# Fitting a nanobody to a BACK domain

A threonine flanked by leucines and an isoleucine offered a lone hydroxyl in the middle of a greasy, largely helical surface, with charged residues around the rim. This site belonged to the target, a BACK domain-containing protein from Protopolystoma xenopodis, and the binder was a 122-residue nanobody. All structures and binding outcomes described here came from computational prediction, and none was measured.

Target sequence: MEQDEDFLTLSADQLQQLVSSDKLCVSEEQVLDAVLRWLRHDPVGRQAEAPRLCSRVRFALLPRDCLLHLSRSEEFLTEQPWCKDFLIEALTYHLLPWEERRRIGSDRVKPRAPVGRPKLKK

Starting nanobody: QVQLVESGGGLVQAGGSLRLSCAASGRTFRPNSVGWFRQAPGKERDIVAAILGSGGSTYYADSVKGRFTISRDNAKNTVYLQMNSLKPEDTAVYYCNAVLENLRTGGVYFSWGQGTQVTVSS

Predicted structure:
Amino acid sequence: MEQDEDFLTLSADQLQQLVSSDKLCVSEEQVLDAVLRWLRHDPVGRQAEAPRLCSRVRFALLPRDCLLHLSRSEEFLTEQPWCKDFLIEALTYHLLPWEERRRIGSDRVKPRAPVGRPKLKK
Amino acid sequence: QVQLVESGGGLVQAGGSLRLSCAASGRTFRPNSVGWFRQAPGKERDIVAAILGSGGSTYYADSVKGRFTISRDNAKNTVYLQMNSLKPEDTAVYYCNAVLENLRTGGVYFSWGQGTQVTVSS
């Protein structure tokens, strides 16, 4: 789905609805990649949409190494206060035992529907 | 690279107290979310307590509730674990693990300390 070039023509509202879905059957890395590719397709016209679209990426579901890589390699995100907050929240989630992670009441930690392979890495 | 330094471990009689400290190397790093973990010989490293974000909410493993208190001193950029009513089963190497912010650059880091030995004798 995110590999289809047609998604680059979606409006910000349409993309937000798509990536907010619990039924989206892709890895969270793929969701992040799709949002970043969409933003980069028209960076001048789309930059203002980055906070609200990135807020729908479930950063806590990203692997720890992905989160740390993102903090170093995506300048337009890492310069924004909201990006730091999402990274801190996600890395905080990785500190907690599984039972406590379930008690966080944020959409950014809610698992998506499991179709295909589950995430096995730590 | 930033390092975390634990201190305050040692040998103590059962029923005694110790206070562990966790501080980041470098004056520009501030701990955000911090967890204390422990590892006894032949066992996995288990979480003991955590203090989360700027809100300061806390988590305690059941085995230490009521005996251990995690706190932070923002002026010293240090997180403490006060351990009271120590038992021989608390004997372990204690590690801190933290989400760190570089206040000058805004970077976010995830780091472990080297550990400090706590030994509780009967």

Residues were numbered sequentially along each chain, without an antibody numbering scheme. All three binding loops (CDR1, CDR2 and CDR3) met the target, while the nanobody's framework residues Phe37 and Ile47 rested on target Leu95 and Pro97, respectively. Each mutant was built from, and compared with, the best nanobody so far, called the incumbent.

## Mutant 1

Lysine in place of Tyr59, in CDR2, gave a large predicted loss. The tyrosine had lain against target Pro97 and Glu100, and without it the nanobody could not be placed reliably. Although lysine might have paired with the glutamate, a flexible chain was probably a poor substitute for a flat ring against proline.

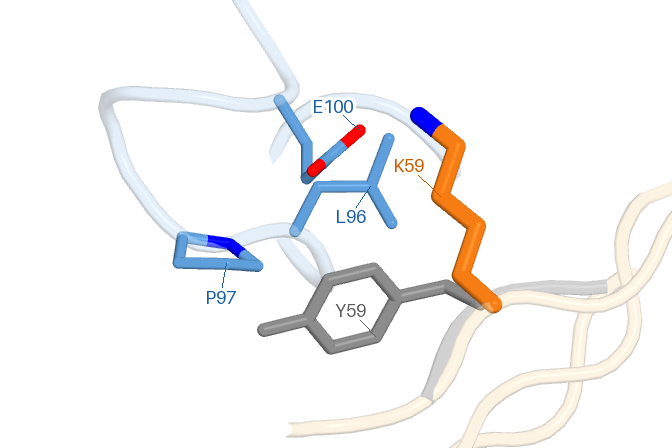
Lysine (orange) in place of Tyr59 (gray), overlaid on the incumbent's pose, with target Leu96, Pro97 and Glu100 (blue). Only one of the repeated predictions is pictured each time, with dashes for its possible hydrogen bonds; some don't hold up in repeat predictions, and the text doesn't count them.

## Mutant 2

With arginine in place of Asn32, in CDR1, the predicted effect was strongly negative. Asparagine had touched target Ile88, whereas the mutant had no dependable binding pose. A long, charged side chain may have suited neither that hydrophobic neighbour nor the local loop shape.

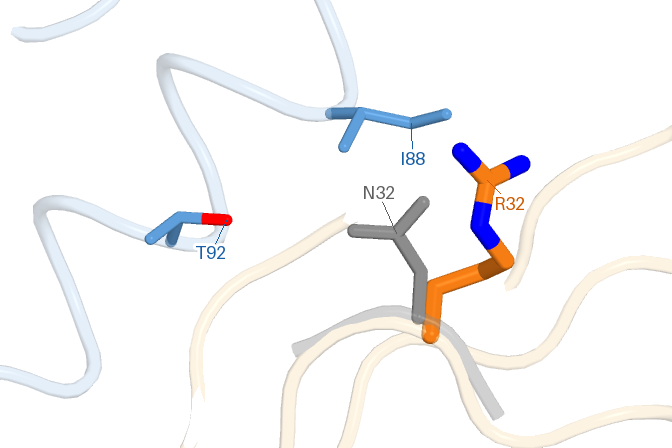
Arginine in place of Asn32, overlaid on the incumbent's pose, with target Ile88 and Thr92.

## Mutant 3

Arginine in place of Ser33 in CDR1, together with phenylalanine in place of Asn97 and asparagine in place of Gly106 in CDR3, produced a large predicted loss. Ser33 had hydrogen-bonded to target Thr92, Asn97 had rested on target Leu95, and Gly106 had grazed target Lys84. The new complex was too uncertain to interpret, and this mutant alone could not assign the blame.

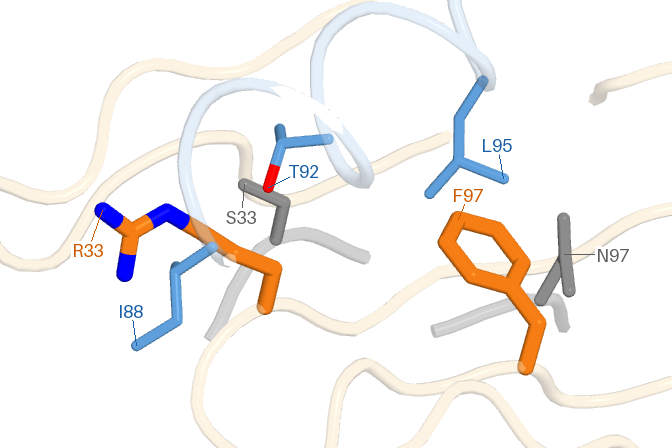
Arginine in place of Ser33 and phenylalanine in place of Asn97, with target Ile88, Thr92 and Leu95.

## Mutant 4

On its own, arginine in place of Ser33 brought a large predicted loss. The serine's close, hydrogen-bonded fit against target Thr92 gave way to an uncertain pose, plausibly because arginine needed too much room. This mutation was sufficient to account for the preceding result, though its two companions were not thereby shown to be harmless.

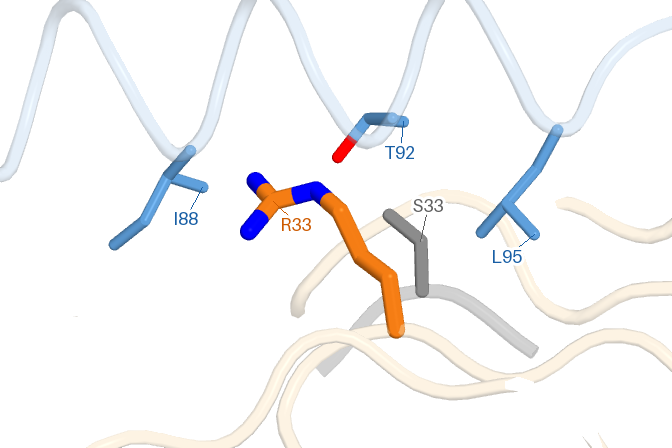
Arginine in place of Ser33, with target Ile88, Thr92 and Leu95.

## Mutant 5

Leucine in place of Ala50, in CDR2, had a negative predicted effect. Alanine had only brushed target Leu96, while leucine packed against both Leu95 and Leu96 of the target. These added hydrophobic contacts looked suitable and did not explain the loss.

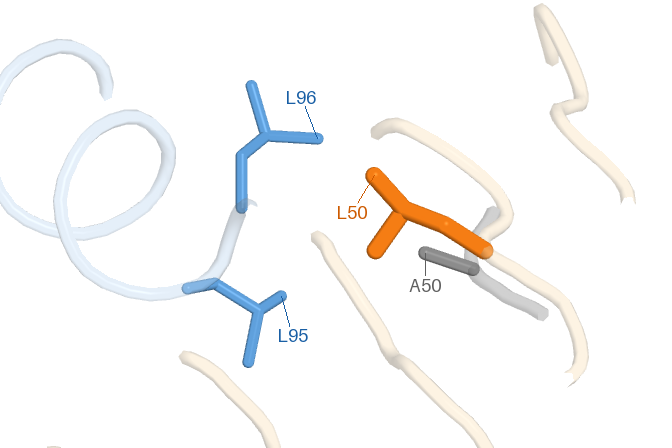
Leucine in place of Ala50, with target Leu95 and Leu96.

## Mutant 6

Proline in place of Tyr59 led to a large predicted loss. No trustworthy arrangement replaced the tyrosine's packing against target Pro97 and Glu100. Proline restricts the backbone and, like lysine, lacks an aromatic face, so both results suggested that the ring mattered.

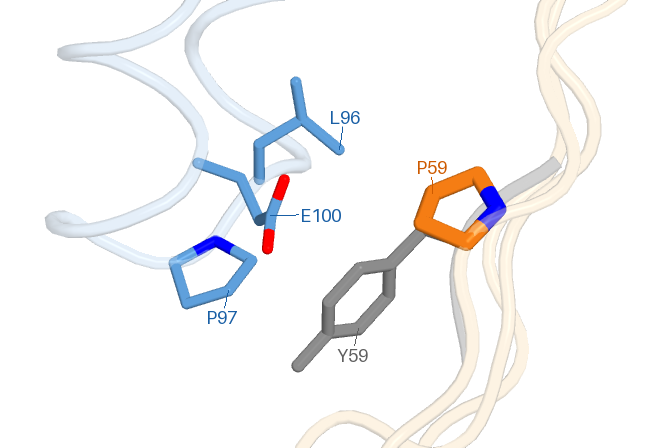
Proline in place of Tyr59, overlaid on the incumbent's pose, with target Leu96, Pro97 and Glu100.

## Mutant 7

Glutamate in place of Phe110, in CDR3, left the prediction essentially unchanged. The ring had contacted target Arg64, Leu68, Leu91 and Leu95. Glutamate kept the Leu68 contact and formed a salt bridge with Arg64, while the nanobody's Val108 reached target Leu87. The new interactions apparently offset the lost packing, and the starting design remained the incumbent.

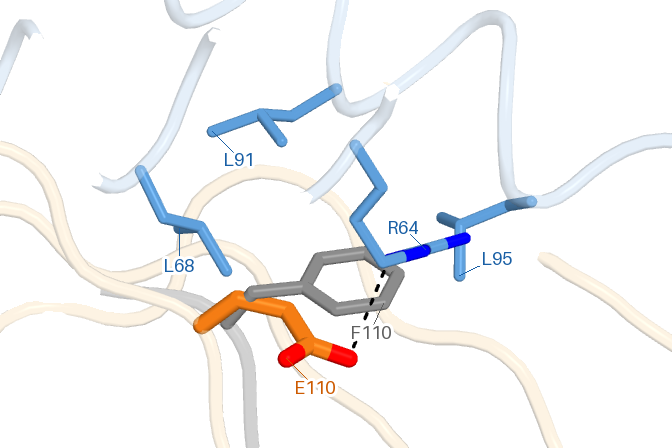
Glutamate in place of Phe110, with target Arg64, Leu68, Leu91 and Leu95.

## Mutant 8

For aspartate in place of Leu52, in CDR2, the predicted loss was large. Leucine had nestled against target Thr92 and Leu96, and the mutant found no convincing position. Burying a carboxylate against a mostly nonpolar patch strips it of water with little compensation, which was a likely cause.

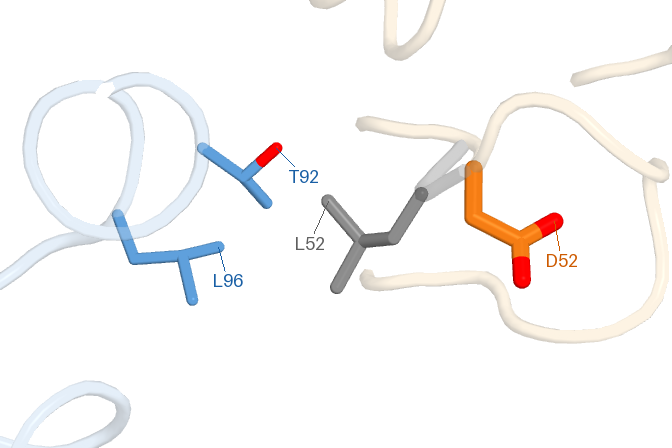
Aspartate in place of Leu52, overlaid on the incumbent's pose, with target Thr92 and Leu96.

## Mutant 9

Asparagine in place of Ser33 had a strongly negative predicted effect. In principle it could have inherited the serine's hydrogen bond to target Thr92, but no reliable complex emerged. Taken with the arginine result, this suggested a tight limit on size.

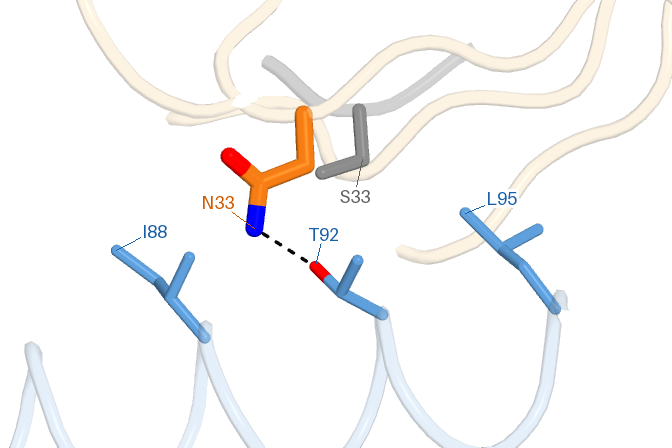
Asparagine in place of Ser33, with target Ile88, Thr92 and Leu95.

## Mutant 10

Threonine in place of Ser33, histidine in place of Tyr59 and methionine in place of Asn97 together caused a large predicted loss. The original residues had met the target at Thr92, at Pro97 and Glu100, and at Leu95, respectively. Their replacements could not be located with confidence. Crowding at nanobody position 33 or a smaller ring at 59 might have contributed, but neither mutation was tested alone.

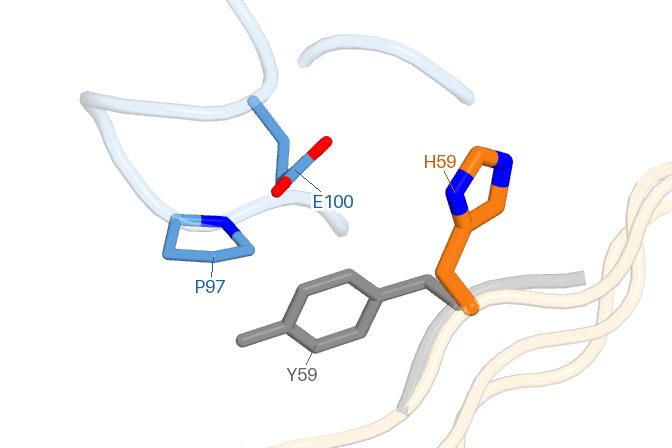
Histidine in place of Tyr59, overlaid on the incumbent's pose, with target Pro97 and Glu100.

## Mutant 11

Tyrosine in place of Gly107, phenylalanine in place of Val108 and asparagine in place of Phe110, all in CDR3, gave a predicted gain. This mutant became the incumbent.

Glycine had made no lasting contact, whereas Tyr107 lay against target Arg72 and Glu75 and hydrogen-bonded to the glutamate. Phe108 retained valine's contacts with target Lys84 and Ile88, extended to target Ser71, Leu87 and Leu91, and made backbone hydrogen bonds with target Ser71 and Arg72. Asn110 kept only target Arg64 among the old ring's partners, and the nanobody's Val99 lost touch with target Ile88.

The new aromatic residues seemed to suit a surface where hydrophobic side chains met a polar rim, but the gain could be credited only to the three mutations together.

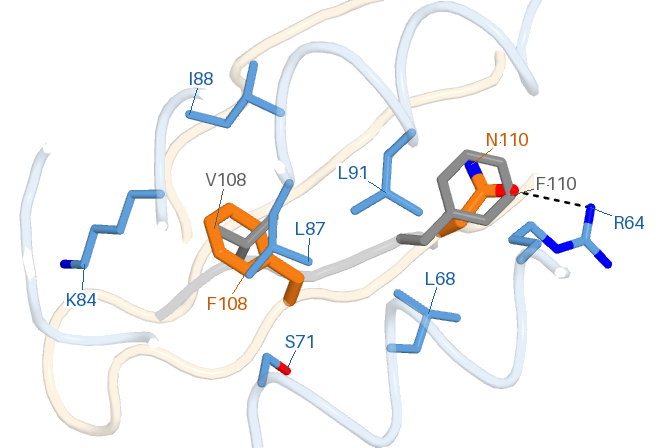
Phenylalanine in place of Val108 and asparagine in place of Phe110, with target Arg64, Leu68, Ser71, Lys84, Leu87, Ile88 and Leu91.

## Mutant 12

With valine in place of Tyr109, in CDR3, the result was a predicted loss. Both side chains merely skimmed target Leu68 and Arg72. The nanobody's Ile47 and Asn97 gained contacts with target Leu96 and Leu95, respectively, but its Phe108 lost the backbone hydrogen bond to target Arg72. The ring may therefore have helped to hold the loop in shape.

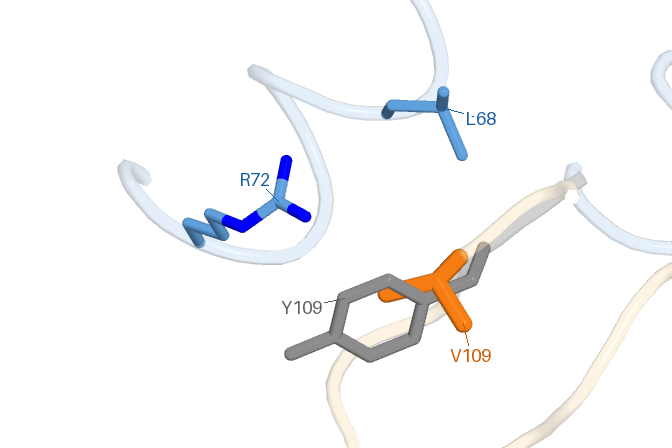
Valine in place of Tyr109, with target Leu68 and Arg72.

## Mutant 13

Proline in place of Ser54, in CDR2, had a positive predicted effect and was carried forward. Serine had lacked a steady partner, while proline settled against target Ile88. Its nonpolar ring probably suited the isoleucine, and its restricted backbone may also have steadied the loop.

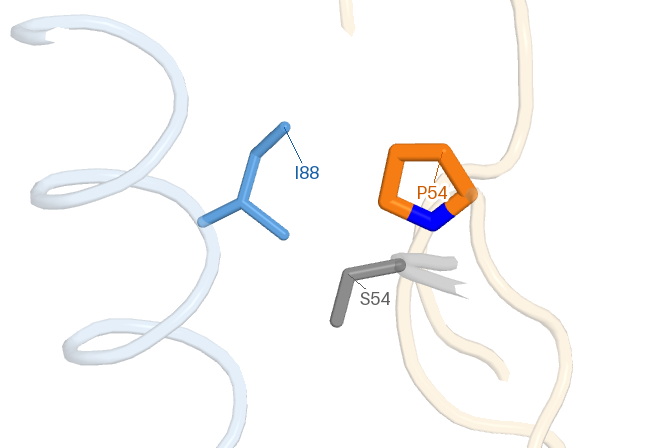
Proline in place of Ser54, with target Ile88.

## Mutant 14

Proline in place of Asn32 yielded a large predicted loss. Asparagine had contacted target Ile88, and the mutant's docking was uncertain. Since arginine had also fared badly, asparagine may have supported a CDR1 conformation that neither replacement could maintain.

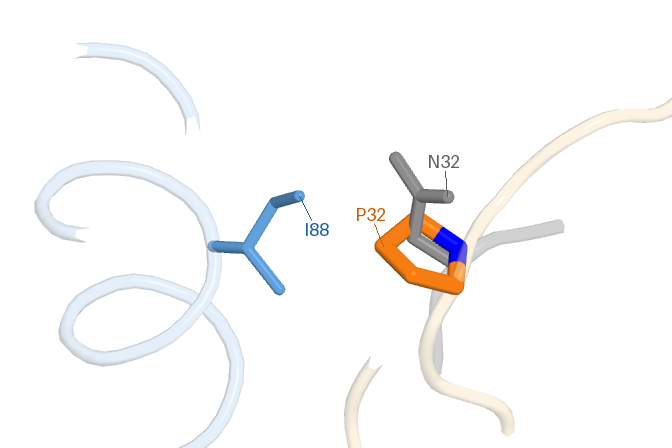
Proline in place of Asn32, overlaid on the incumbent's pose, with target Ile88.

## Mutant 15

Alanine in place of Ser33 brought a predicted gain and joined the incumbent. Alanine gave up the serine's hydrogen bond to target Thr92 but still packed against it. Meanwhile, the nanobody's Gly53 formed a backbone hydrogen bond to that threonine, and its Pro54 gained contacts with target Asp85 and Glu89. A smaller residue apparently let CDR2 settle closer, consistent with the losses seen for larger ones.

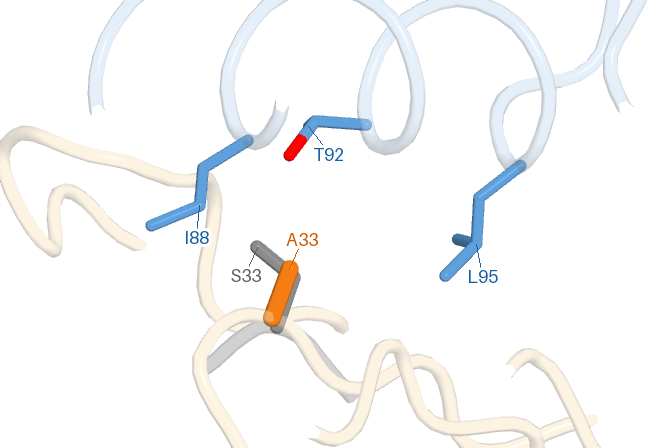
Alanine in place of Ser33, with target Ile88, Thr92 and Leu95.

## Mutant 16

When lysine in place of Leu52, valine in place of Pro54 and alanine in place of Asn97 were combined, the predicted effect was strongly negative. Leu52 had covered target Thr92, Leu96 and Arg103, Pro54 had met target Asp85, Ile88 and Glu89, and Asn97 had scarcely reached target Leu95. No credible pose remained. A positive charge beside the target's leucine and arginine was one possible cause, although the mutations were not separated.

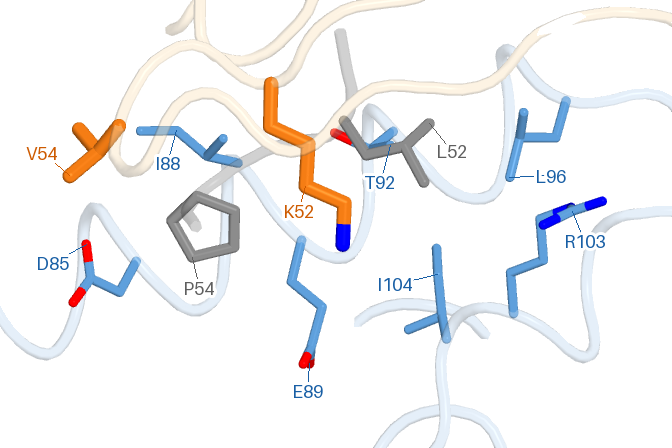
Lysine in place of Leu52 and valine in place of Pro54, overlaid on the incumbent's pose, with target Asp85, Ile88, Glu89, Thr92, Leu96 and Arg103.

## Mutant 17

Phenylalanine in place of Tyr109 was predicted to be about neutral and was not kept. It leaned on target Arg72, where tyrosine had made only glancing contact with that residue and target Leu68. Set beside the valine result, this implied that the ring mattered more than the hydroxyl.

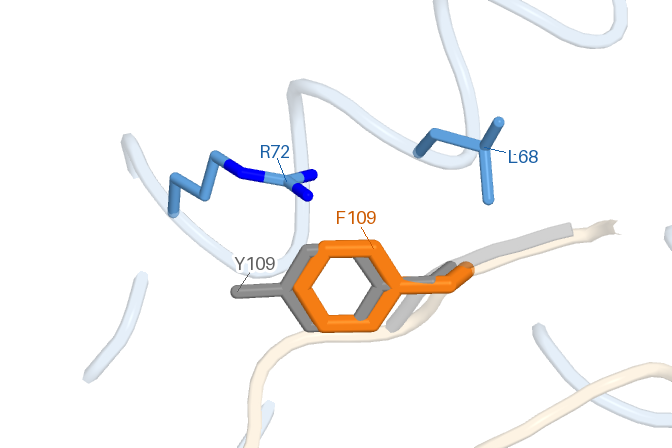
Phenylalanine in place of Tyr109, with target Leu68 and Arg72.

## Mutant 18

Leucine in place of Pro31, in CDR1, resulted in a large predicted loss. Neither residue held a steady contact with the target. Elsewhere, the nanobody's Phe37 parted from target Leu95, its Gly53 lost the hydrogen bond to target Thr92, and its Pro54 left target Asp85, although its Tyr59 gained target Leu96. Proline had probably supported the interface indirectly by shaping CDR1.

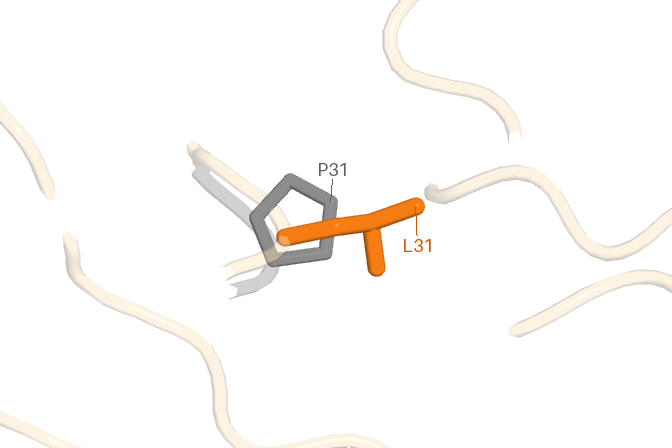
Leucine in place of Pro31, with no target residue near enough to be drawn.

## What the target wanted from a binder

The best design was mutant 15, a large predicted gain over the start, with a confidently modelled interface. It carried Ala33, Pro54, Tyr107, Phe108 and Asn110.

Final nanobody: QVQLVESGGGLVQAGGSLRLSCAASGRTFRPNAVGWFRQAPGKERDIVAAILGPGGSTYYADSVKGRFTISRDNAKNTVYLQMNSLKPEDTAVYYCNAVLENLRTGYFYNSWGQGTQVTVSS

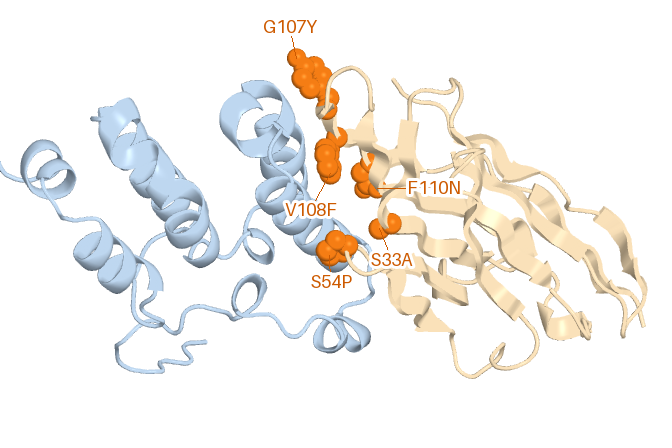
The final complex, with the target pale blue, the nanobody pale orange and side chains that differed from the start as orange spheres.

Around target Ile88 and Thr92, the predictions favored a close, largely nonpolar fit: a tiny side chain at nanobody position 33, leucine at 52 and proline at 54, with the Gly53 backbone supplying a hydrogen bond. They also favored retaining the nanobody's Asn32 against target Ile88 and its Tyr59, which finished against target Glu100 and Arg103.

In CDR3, they favored aromatic residues at 107 and 108 combined with asparagine at 110. Tyr107 reached target Arg72 and Glu75, Phe108 spanned from target Ser71 to Ile88 and Leu91, and Asn110 ended beside target Leu68. Packing by the nanobody's Phe37, Ile47 and Val99, and a salt bridge from its Glu101 to target Lys84, completed the interface, though these positions were never varied.

The predictions disfavored arginine or asparagine at nanobody position 33, aspartate at 52, leucine at 50, removal of the aromatic ring at 59 or 109, and the replacements tried for Pro31 and Asn32. Added contacts alone did not ensure a predicted gain, and residues with little direct contact could still be worth preserving.